# A minibinder against a fungal 5-hydroxyisourate hydrolase

The starting design was a 64-residue minibinder that lay along an exposed strand of its target, a fungal 5-hydroxyisourate hydrolase. Every structure and binding effect described here was predicted by computation, not measured.

Target sequence: MSAPARPFITCHVLETVSGRPAPDMRVTLSLLSPKRSNLSSPTTFTATTNSDGRVTAWQSTNDSGTSDLKSDEQMNWSLVFATEEFYGKGKTFWPEVELKFCTDKDERHYHVPLLLGPWSYTTYRGS

Starting binder sequence: QRYPNIEFVLRPRGEPFVLSPDRNILDTVLPPGITEEQLRETFRGIEAFLRYRPDATIIIRRLQ

Here is the predicted structure of the unmutated complex.
Amino acid sequence: MSAPARPFITCHVLETVSGRPAPDMRVTLSLLSPKRSNLSSPTTFTATTNSDGRVTAWQSTNDSGTSDLKSDEQMNWSLVFATEEFYGKGKTFWPEVELKFCTDKDERHYHVPLLLGPWSYTTYRGS
Amino acid sequence: QRYPNIEFVLRPRGEPFVLSPDRNILDTVLPPGITEEQLRETFRGIEAFLRYRPDATIIIRRLQ
């Protein structure tokens, strides 16, 4: 089995109180626009962060990763992190964290770090 | 001044958060009613990041 290519979108969760990665967090990636006229995949992809708090591969029913995602248009995406699942009920303000972003057709990769605390979060476009 | 590039934004009305494509912009989101202790904890993290990226622009978004 060959090593998979890096997907077009990756993310990373660091838990700021512990200073450690946030493993085993469910993450949902959705293509919000444009409409799927020339894509064969569903609009939603799922993953769980690994032991380093990273998502390096996505699951869908039609494809795996970024090799099948192409468009002549800018794309609008949503990442949803299952933060209450991770922290436990009553342990965070965030039932979930949603980050929306737009991708440029000329870019090859987007990395989205999330610095997550129970009462605040910080994000930026990484590399 | 210690934080020359910090900007406070007092919330959008139900507007979804949209990540900036500018890698120099750091977005921090705070809940309504954040306590003083939680706020101090948040600023410690911002200070640590600014030692790494001193020219970053920090946008602090306080939810209403």
């Amino acid at each position: 089995m060959s090593a998979p290519a890096r997907p077009f979108i990756t993310c990373h969760v660091l838990e700021t109180v512990s200073g450690r990665p946030a493993p085993d967090m469910r993450v949902t990636l959705s293509l919000l626009s444009p409409k799927r006229s020339n894509l064969s995949s569903p609009t939603t992809f799922t993953a769980t962060t690994n032991s380093d708090g990273r998502v390096t591969a996505w699951q869908s029913t039609n494809d795996s990763g970024t090799s099948d995602l192409k468009s002549d248009e800018q794309m609008n995406w949503s990442l949803v992190f299952a933060t209450e699942e991770f922290y436990g009920k009553g342990k965070t303000f965030w039932p979930e964290v949603e980050l929306k972003f737009c991708t440029d057709k000329d870019e090859r990769h987007y990395h989205v770090p999330l610095l997550l605390g129970p009462w605040s979060y910080t994000t930026y476009r990484g590399s | 001044q210690r934080y020359p590039n910090i900007e406070f934004v007092l919330r959008p009305r139900g507007e979804p958060f949209v990540l900036s494509p500018d890698r120099n912009i750091l977005d921090t989101v705070l809940p309504p009613g954040i306590t003083e202790e939680q706020l101090r904890e948040t600023f410690r993290g911002i200070e640590a990041f600014l030692r790494y990226r001193p020219d970053a622009t920090i946008i602090i978004r306080r939810l209403q």

The binder's second strand paired with the target's backbone, Asp27 with Thr123 and Val29 with Tyr121. The preceding binder loop hydrogen-bonded to the backbone of target Lys100. At the strand's other end, binder Pro31 and Pro32 met an aromatic patch formed by target Phe93, Trp94 and Trp119. The binder's helix added contacts through Gln38, Thr42 and Phe49.

Each variant was made from the incumbent, the leading design at that point, and compared with it.

## Arg23Ala

Arg23Ala was expected to reduce affinity and was not kept. Despite their like charges, this binder loop arginine had rested against target Arg125, and it had hydrogen-bonded to the backbone of target Gly126. Alanine only grazed Arg125, so the lost contacts probably outweighed any relief from repulsion.

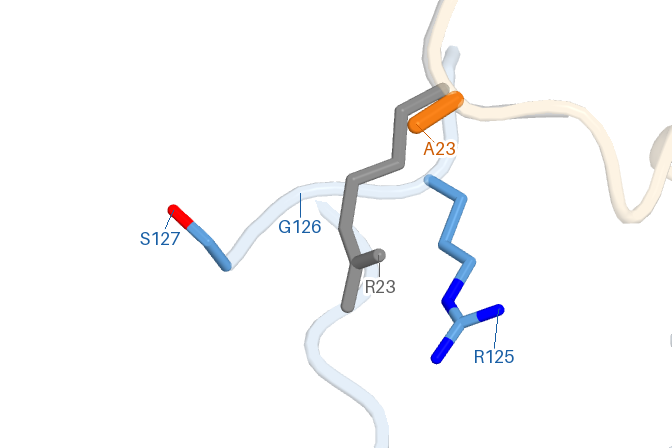
Arg23Ala beside target Arg125 and Gly126, with the old side chain gray, the new one orange and target residues blue. In every panel, a dashed line is a polar contact in that particular model; some don't hold up in repeat predictions, and the text doesn't count them.

## Thr28Tyr

Thr28Tyr was expected to reduce affinity sharply. Threonine, in the binder's pairing strand, had hydrogen-bonded to target Thr122, whereas the variant could not be placed reliably. A large ring may not fit where the strands run so close.

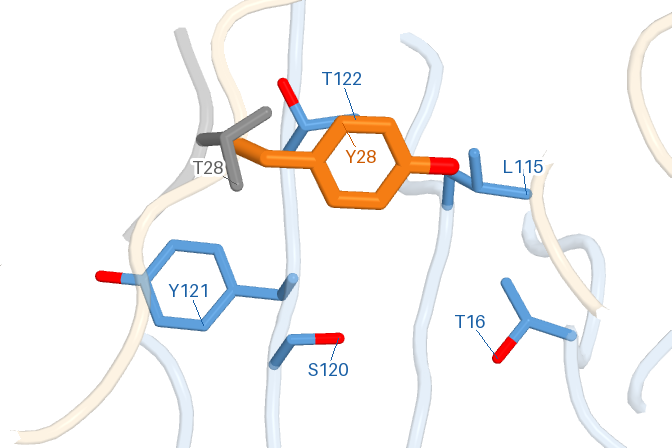
Thr28Tyr near target Leu115, Ser120 and Thr122.

## Pro31Leu

A large drop in affinity was expected from Pro31Leu. The binder's proline had nestled against target Phe93, Trp94 and Trp119, and leucine left the binding mode uncertain. Hydrophobicity alone was apparently not enough for this aromatic patch.

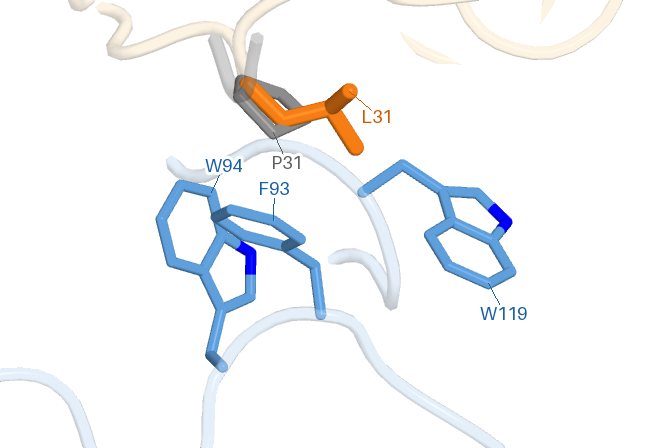
Pro31Leu with target Phe93, Trp94 and Trp119.

## Leu26Ile

Leu26Ile was expected to enhance affinity and became the incumbent. In the binder's second strand, leucine had touched target Thr122 and Tyr124, while isoleucine touched only Tyr124. Binder Pro16 also lost its contact with target Lys100, and Phe17 its backbone bond there. The contacts do not explain the gain, though β-branched isoleucine generally suits strands.

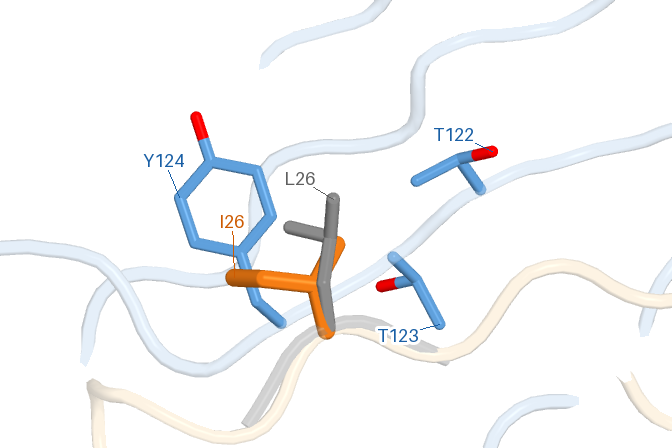
Leu26Ile beside target Thr122 and Tyr124.

## Leu19Asn and Val29Ala

Together, Leu19Asn and Val29Ala were expected to reduce affinity greatly, and no dependable complex emerged. Binder Leu19 had lain among target Phe101, Val112, Thr123, Tyr124 and Arg125, and binder Val29 against target Tyr121. Both substitutions removed hydrophobic surface, so either could have been responsible.

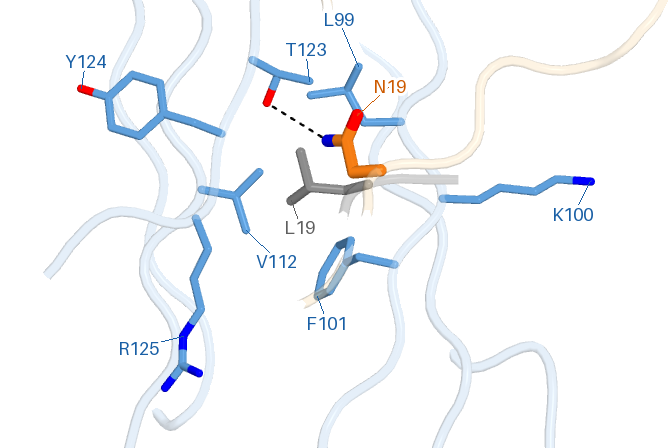
Leu19Asn among target Phe101, Val112, Tyr124 and Arg125.

## Leu19Ile

Leu19Ile, expected to enhance affinity, was carried forward. In the binder loop, isoleucine kept the backbone bond to target Lys100 and the contacts with Thr123, Tyr124 and Arg125, but traded Phe101 and Val112 for Leu99. Its shape may have fitted this largely hydrophobic site better.

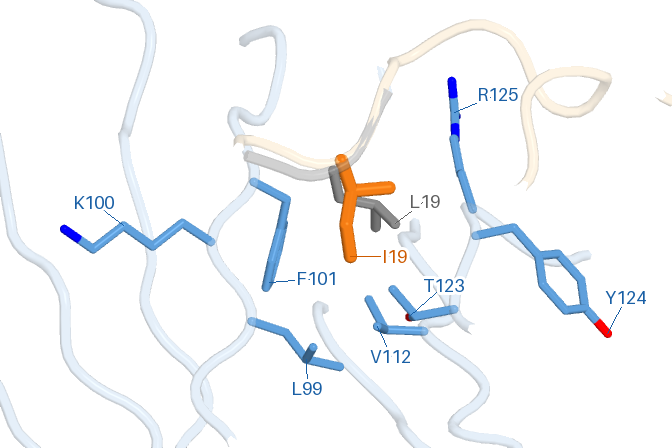
Leu19Ile among target Leu99, Lys100, Phe101 and Tyr124.

## Pro32Val and Thr42Ser

Pro32Val with Thr42Ser was expected to reduce affinity substantially. Binder Pro32 had leaned on target Phe93, and Thr42 in the helix had hydrogen-bonded to target Ser120. Serine retains a hydroxyl, yet the variant's placement was unreliable. Losing the proline ring or the threonine methyl could each have mattered.

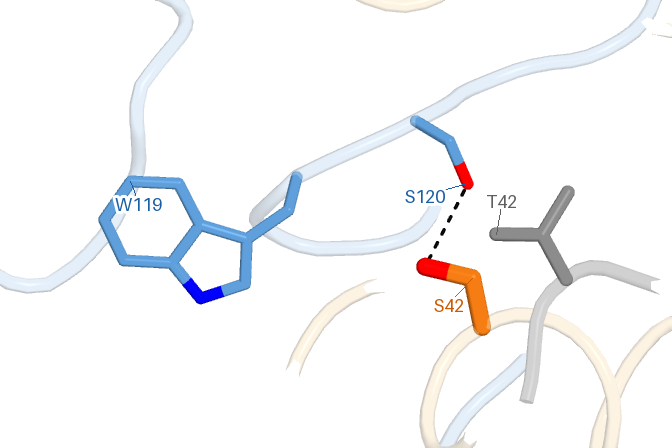
Thr42Ser near target Trp119 and Ser120.

## Gln38His

For Gln38His, the expectation was a steep reduction in affinity. Histidine in the binder's helix kept glutamine's contact with target Trp119 and added a hydrogen bond to it. Binder Pro16 and Phe17 regained their hold on target Lys100, while binder Pro21 lost a backbone bond to target Arg125. These mostly added contacts do not account for the decline.

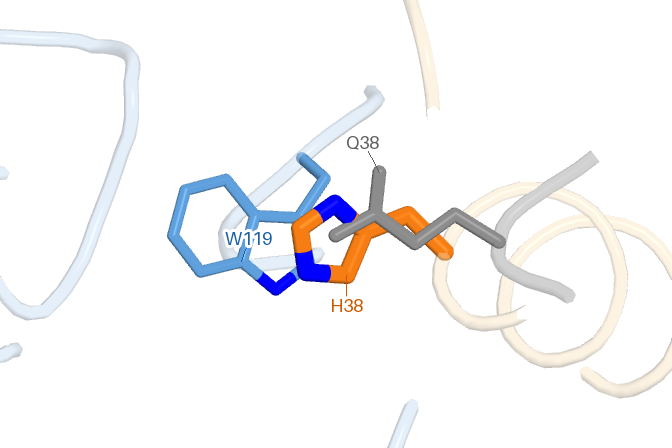
Gln38His beside target Trp119.

## Asp27Met and Gln38Trp

Combining Asp27Met and Gln38Trp was expected to reduce affinity severely, and the binder's position became uncertain. Binder Asp27 had bonded to target Thr123 through its backbone, which methionine could also do. Tryptophan crowding target Trp119 is therefore a plausible cause, but it was not tested alone.

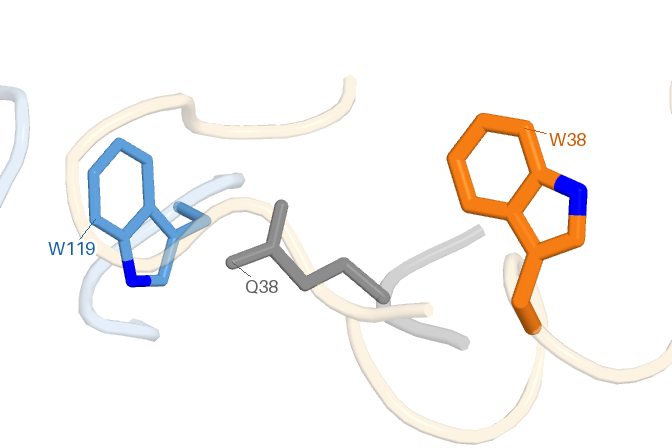
Gln38Trp beside target Trp119, with the variant laid onto the earlier design's pose.

## Pro31Val

Pro31Val was expected to reduce affinity by a wide margin. Valine still met target Phe93, Trp94 and Trp119, and gained a backbone bond to Trp119. The binder's earlier loop gained contacts with target Lys100 and Val112, but Pro21 and Arg23 lost their hydrogen bonds to target Arg125 and Gly126. Since leucine also fared poorly, proline's rigidity may help set the binder's alignment.

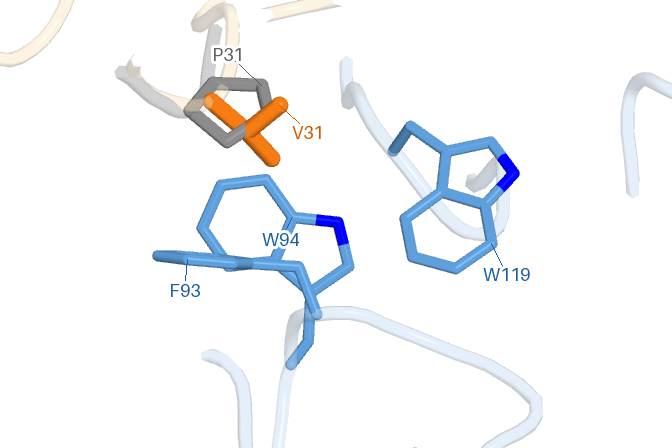
Pro31Val against target Phe93, Trp94 and Trp119.

## Ile19Thr and Pro32Lys

Much lower affinity was expected for Ile19Thr with Pro32Lys, and the modelled complex was unreliable. Threonine brought polarity to the binder position beside target Leu99 and Tyr124, while flexible, charged lysine replaced the proline against target Phe93. Both probably suited these surfaces poorly, though their effects were not separated.

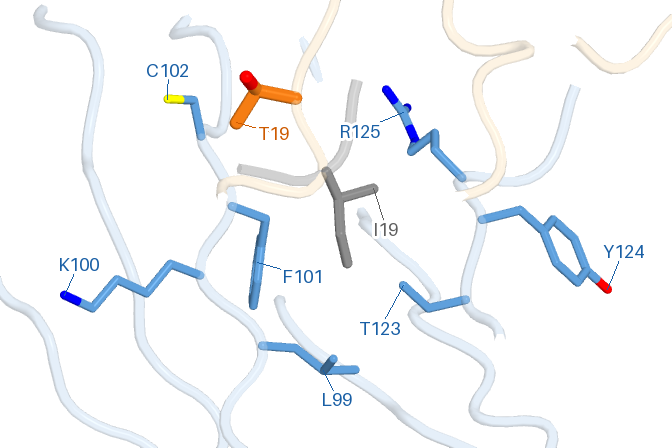
Ile19Thr near target Leu99, Phe101 and Tyr124.

## Arg23Leu and Glu41Gly

Arg23Leu plus Glu41Gly was expected to reduce affinity heavily, with no clear binding mode. Leucine could not supply the binder arginine's side-chain hydrogen bond to target Gly126. Binder Glu41 had only brushed target Val17, but glycine may have destabilized its helix.

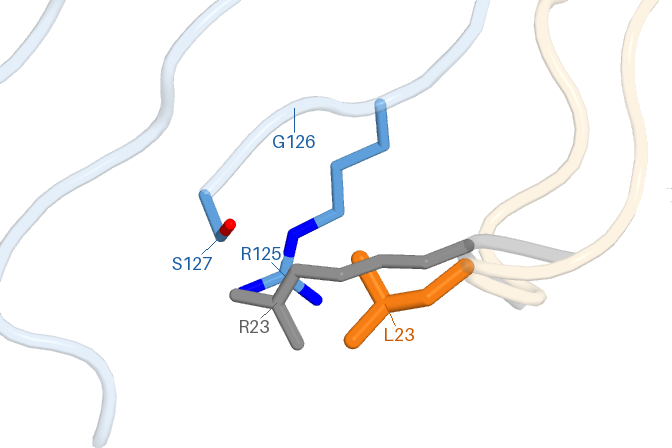
Arg23Leu near target Arg125 and Gly126.

## Thr42Phe

Thr42Phe brought a large expected reduction in affinity. Phenylalanine removed the hydroxyl that had linked the binder's helix to target Ser120, and the variant could not be positioned with confidence. The bulky ring may also have held the helix away.

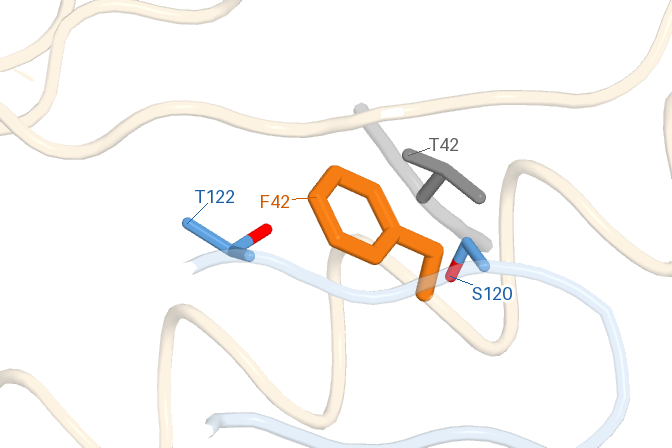
Thr42Phe beside target Ser120 and Thr122.

## Arg23Asp and Val29Leu

Affinity was expected to fall steeply with Arg23Asp and Val29Leu, and the pose was doubtful. Aspartate offered a charge complementary to target Arg125, but lacked the binder arginine's reach toward Gly126. Leucine reshaped a binder strand residue that had fitted against target Trp94 and Tyr121. Either change could have contributed.

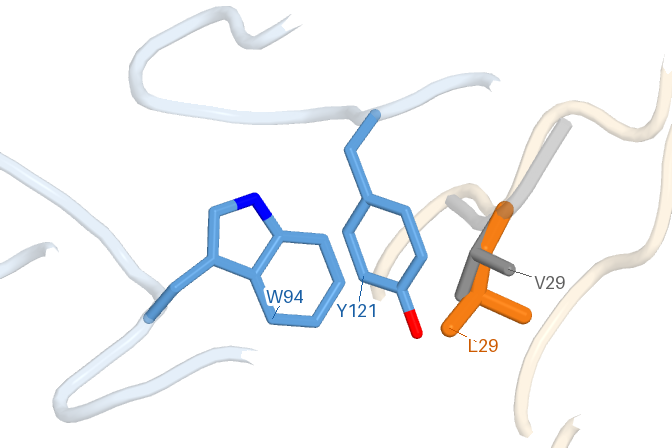
Val29Leu beside target Trp94 and Tyr121.

## Phe17Val and Tyr52Asp

The pair Phe17Val and Tyr52Asp was expected to enhance affinity, and both entered the incumbent. Binder Phe17 had touched target Thr123; valine instead met Tyr121 and restored the backbone bond to Lys100. Binder Pro16, Ile19 and Ile46 gained contacts with target Lys100, Val112 and Leu115 respectively, while Val18 loosened from Lys100. The smaller residue may have let the loop settle, but helix position 52, without steady target contact before or after, could have acted indirectly.

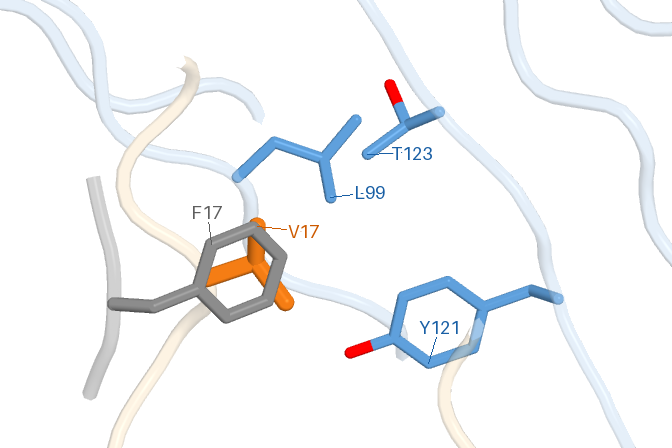
Phe17Val near target Leu99, Tyr121 and Thr123.

## Val18Pro and Asp27His

Val18Pro with Asp27His was expected to reduce affinity. Binder residue 18 still only skimmed target Lys100, and residue 27 kept its backbone bond to target Thr123. Binder Ile46 even gained contact with target Thr122, so the contacts leave the loss unexplained.

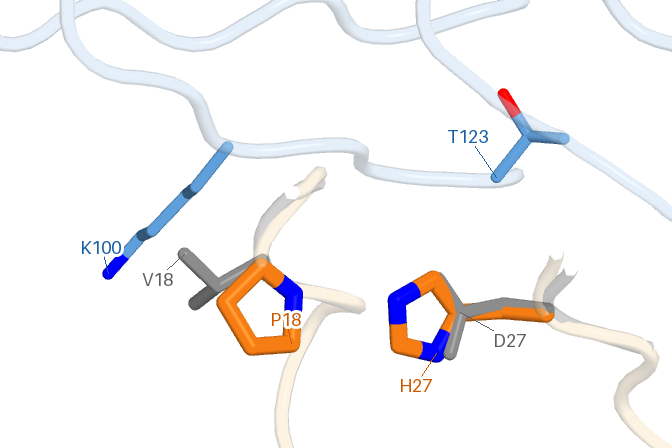
Asp27His and Val18Pro near target Thr123 and Lys100.

## Val9Glu and Asp27Leu

Enhanced affinity was expected from Val9Glu with Asp27Leu, and both were kept. Position 9, in the binder's first strand, had no steady target contact in either form, and Leu27 preserved the backbone bond to target Thr123. Binder Val18 regained target Lys100, while Ile19 lost Thr123. Leucine favors strands more than aspartate does, which may have helped, but neither substitution was isolated.

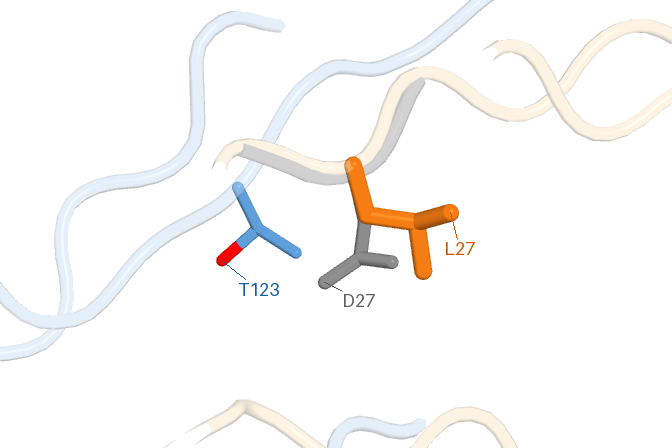
Asp27Leu beside target Thr123.

## The resulting design

The best design overall carried Val9Glu, Phe17Val, Leu19Ile, Leu26Ile, Asp27Leu and Tyr52Asp. Its interface was confidently modelled, and it was expected to enhance affinity greatly over the start.

Final binder sequence: QRYPNIEFELRPRGEPVVISPDRNIILTVLPPGITEEQLRETFRGIEAFLRDRPDATIIIRRLQ

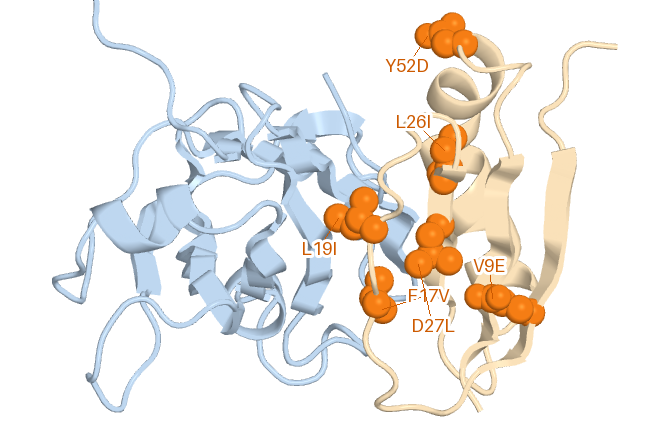
The final complex, with the target pale blue, the binder pale orange and side chains that differ from the start as orange spheres.

## What this target wants from a binder

The predictions favored backbone pairing of binder positions 27 and 29 with target Tyr121 and Thr123, and of positions 17 and 19 with target Lys100. Isoleucine was preferred to leucine at binder position 19, near target Leu99, Phe101 and Val112, and at 26, against target Tyr124. Valine at 17 and leucine at 27 were favored only as parts of pairs.

They also favored keeping binder Pro31 on the aromatic patch, Gln38 against target Trp119, and small hydroxyl-bearing Thr28 and Thr42 opposite target Thr122 and Ser120. Binder Arg23 was worth retaining despite neighboring target Arg125. Support for binder Val29 and Pro32 came only from paired substitutions.

The changes to avoid were aromatic bulk at binder positions 28 and 42, replacing Pro31 and, less certainly, polar residues at 19. An added hydrogen bond did not by itself signal better predicted affinity.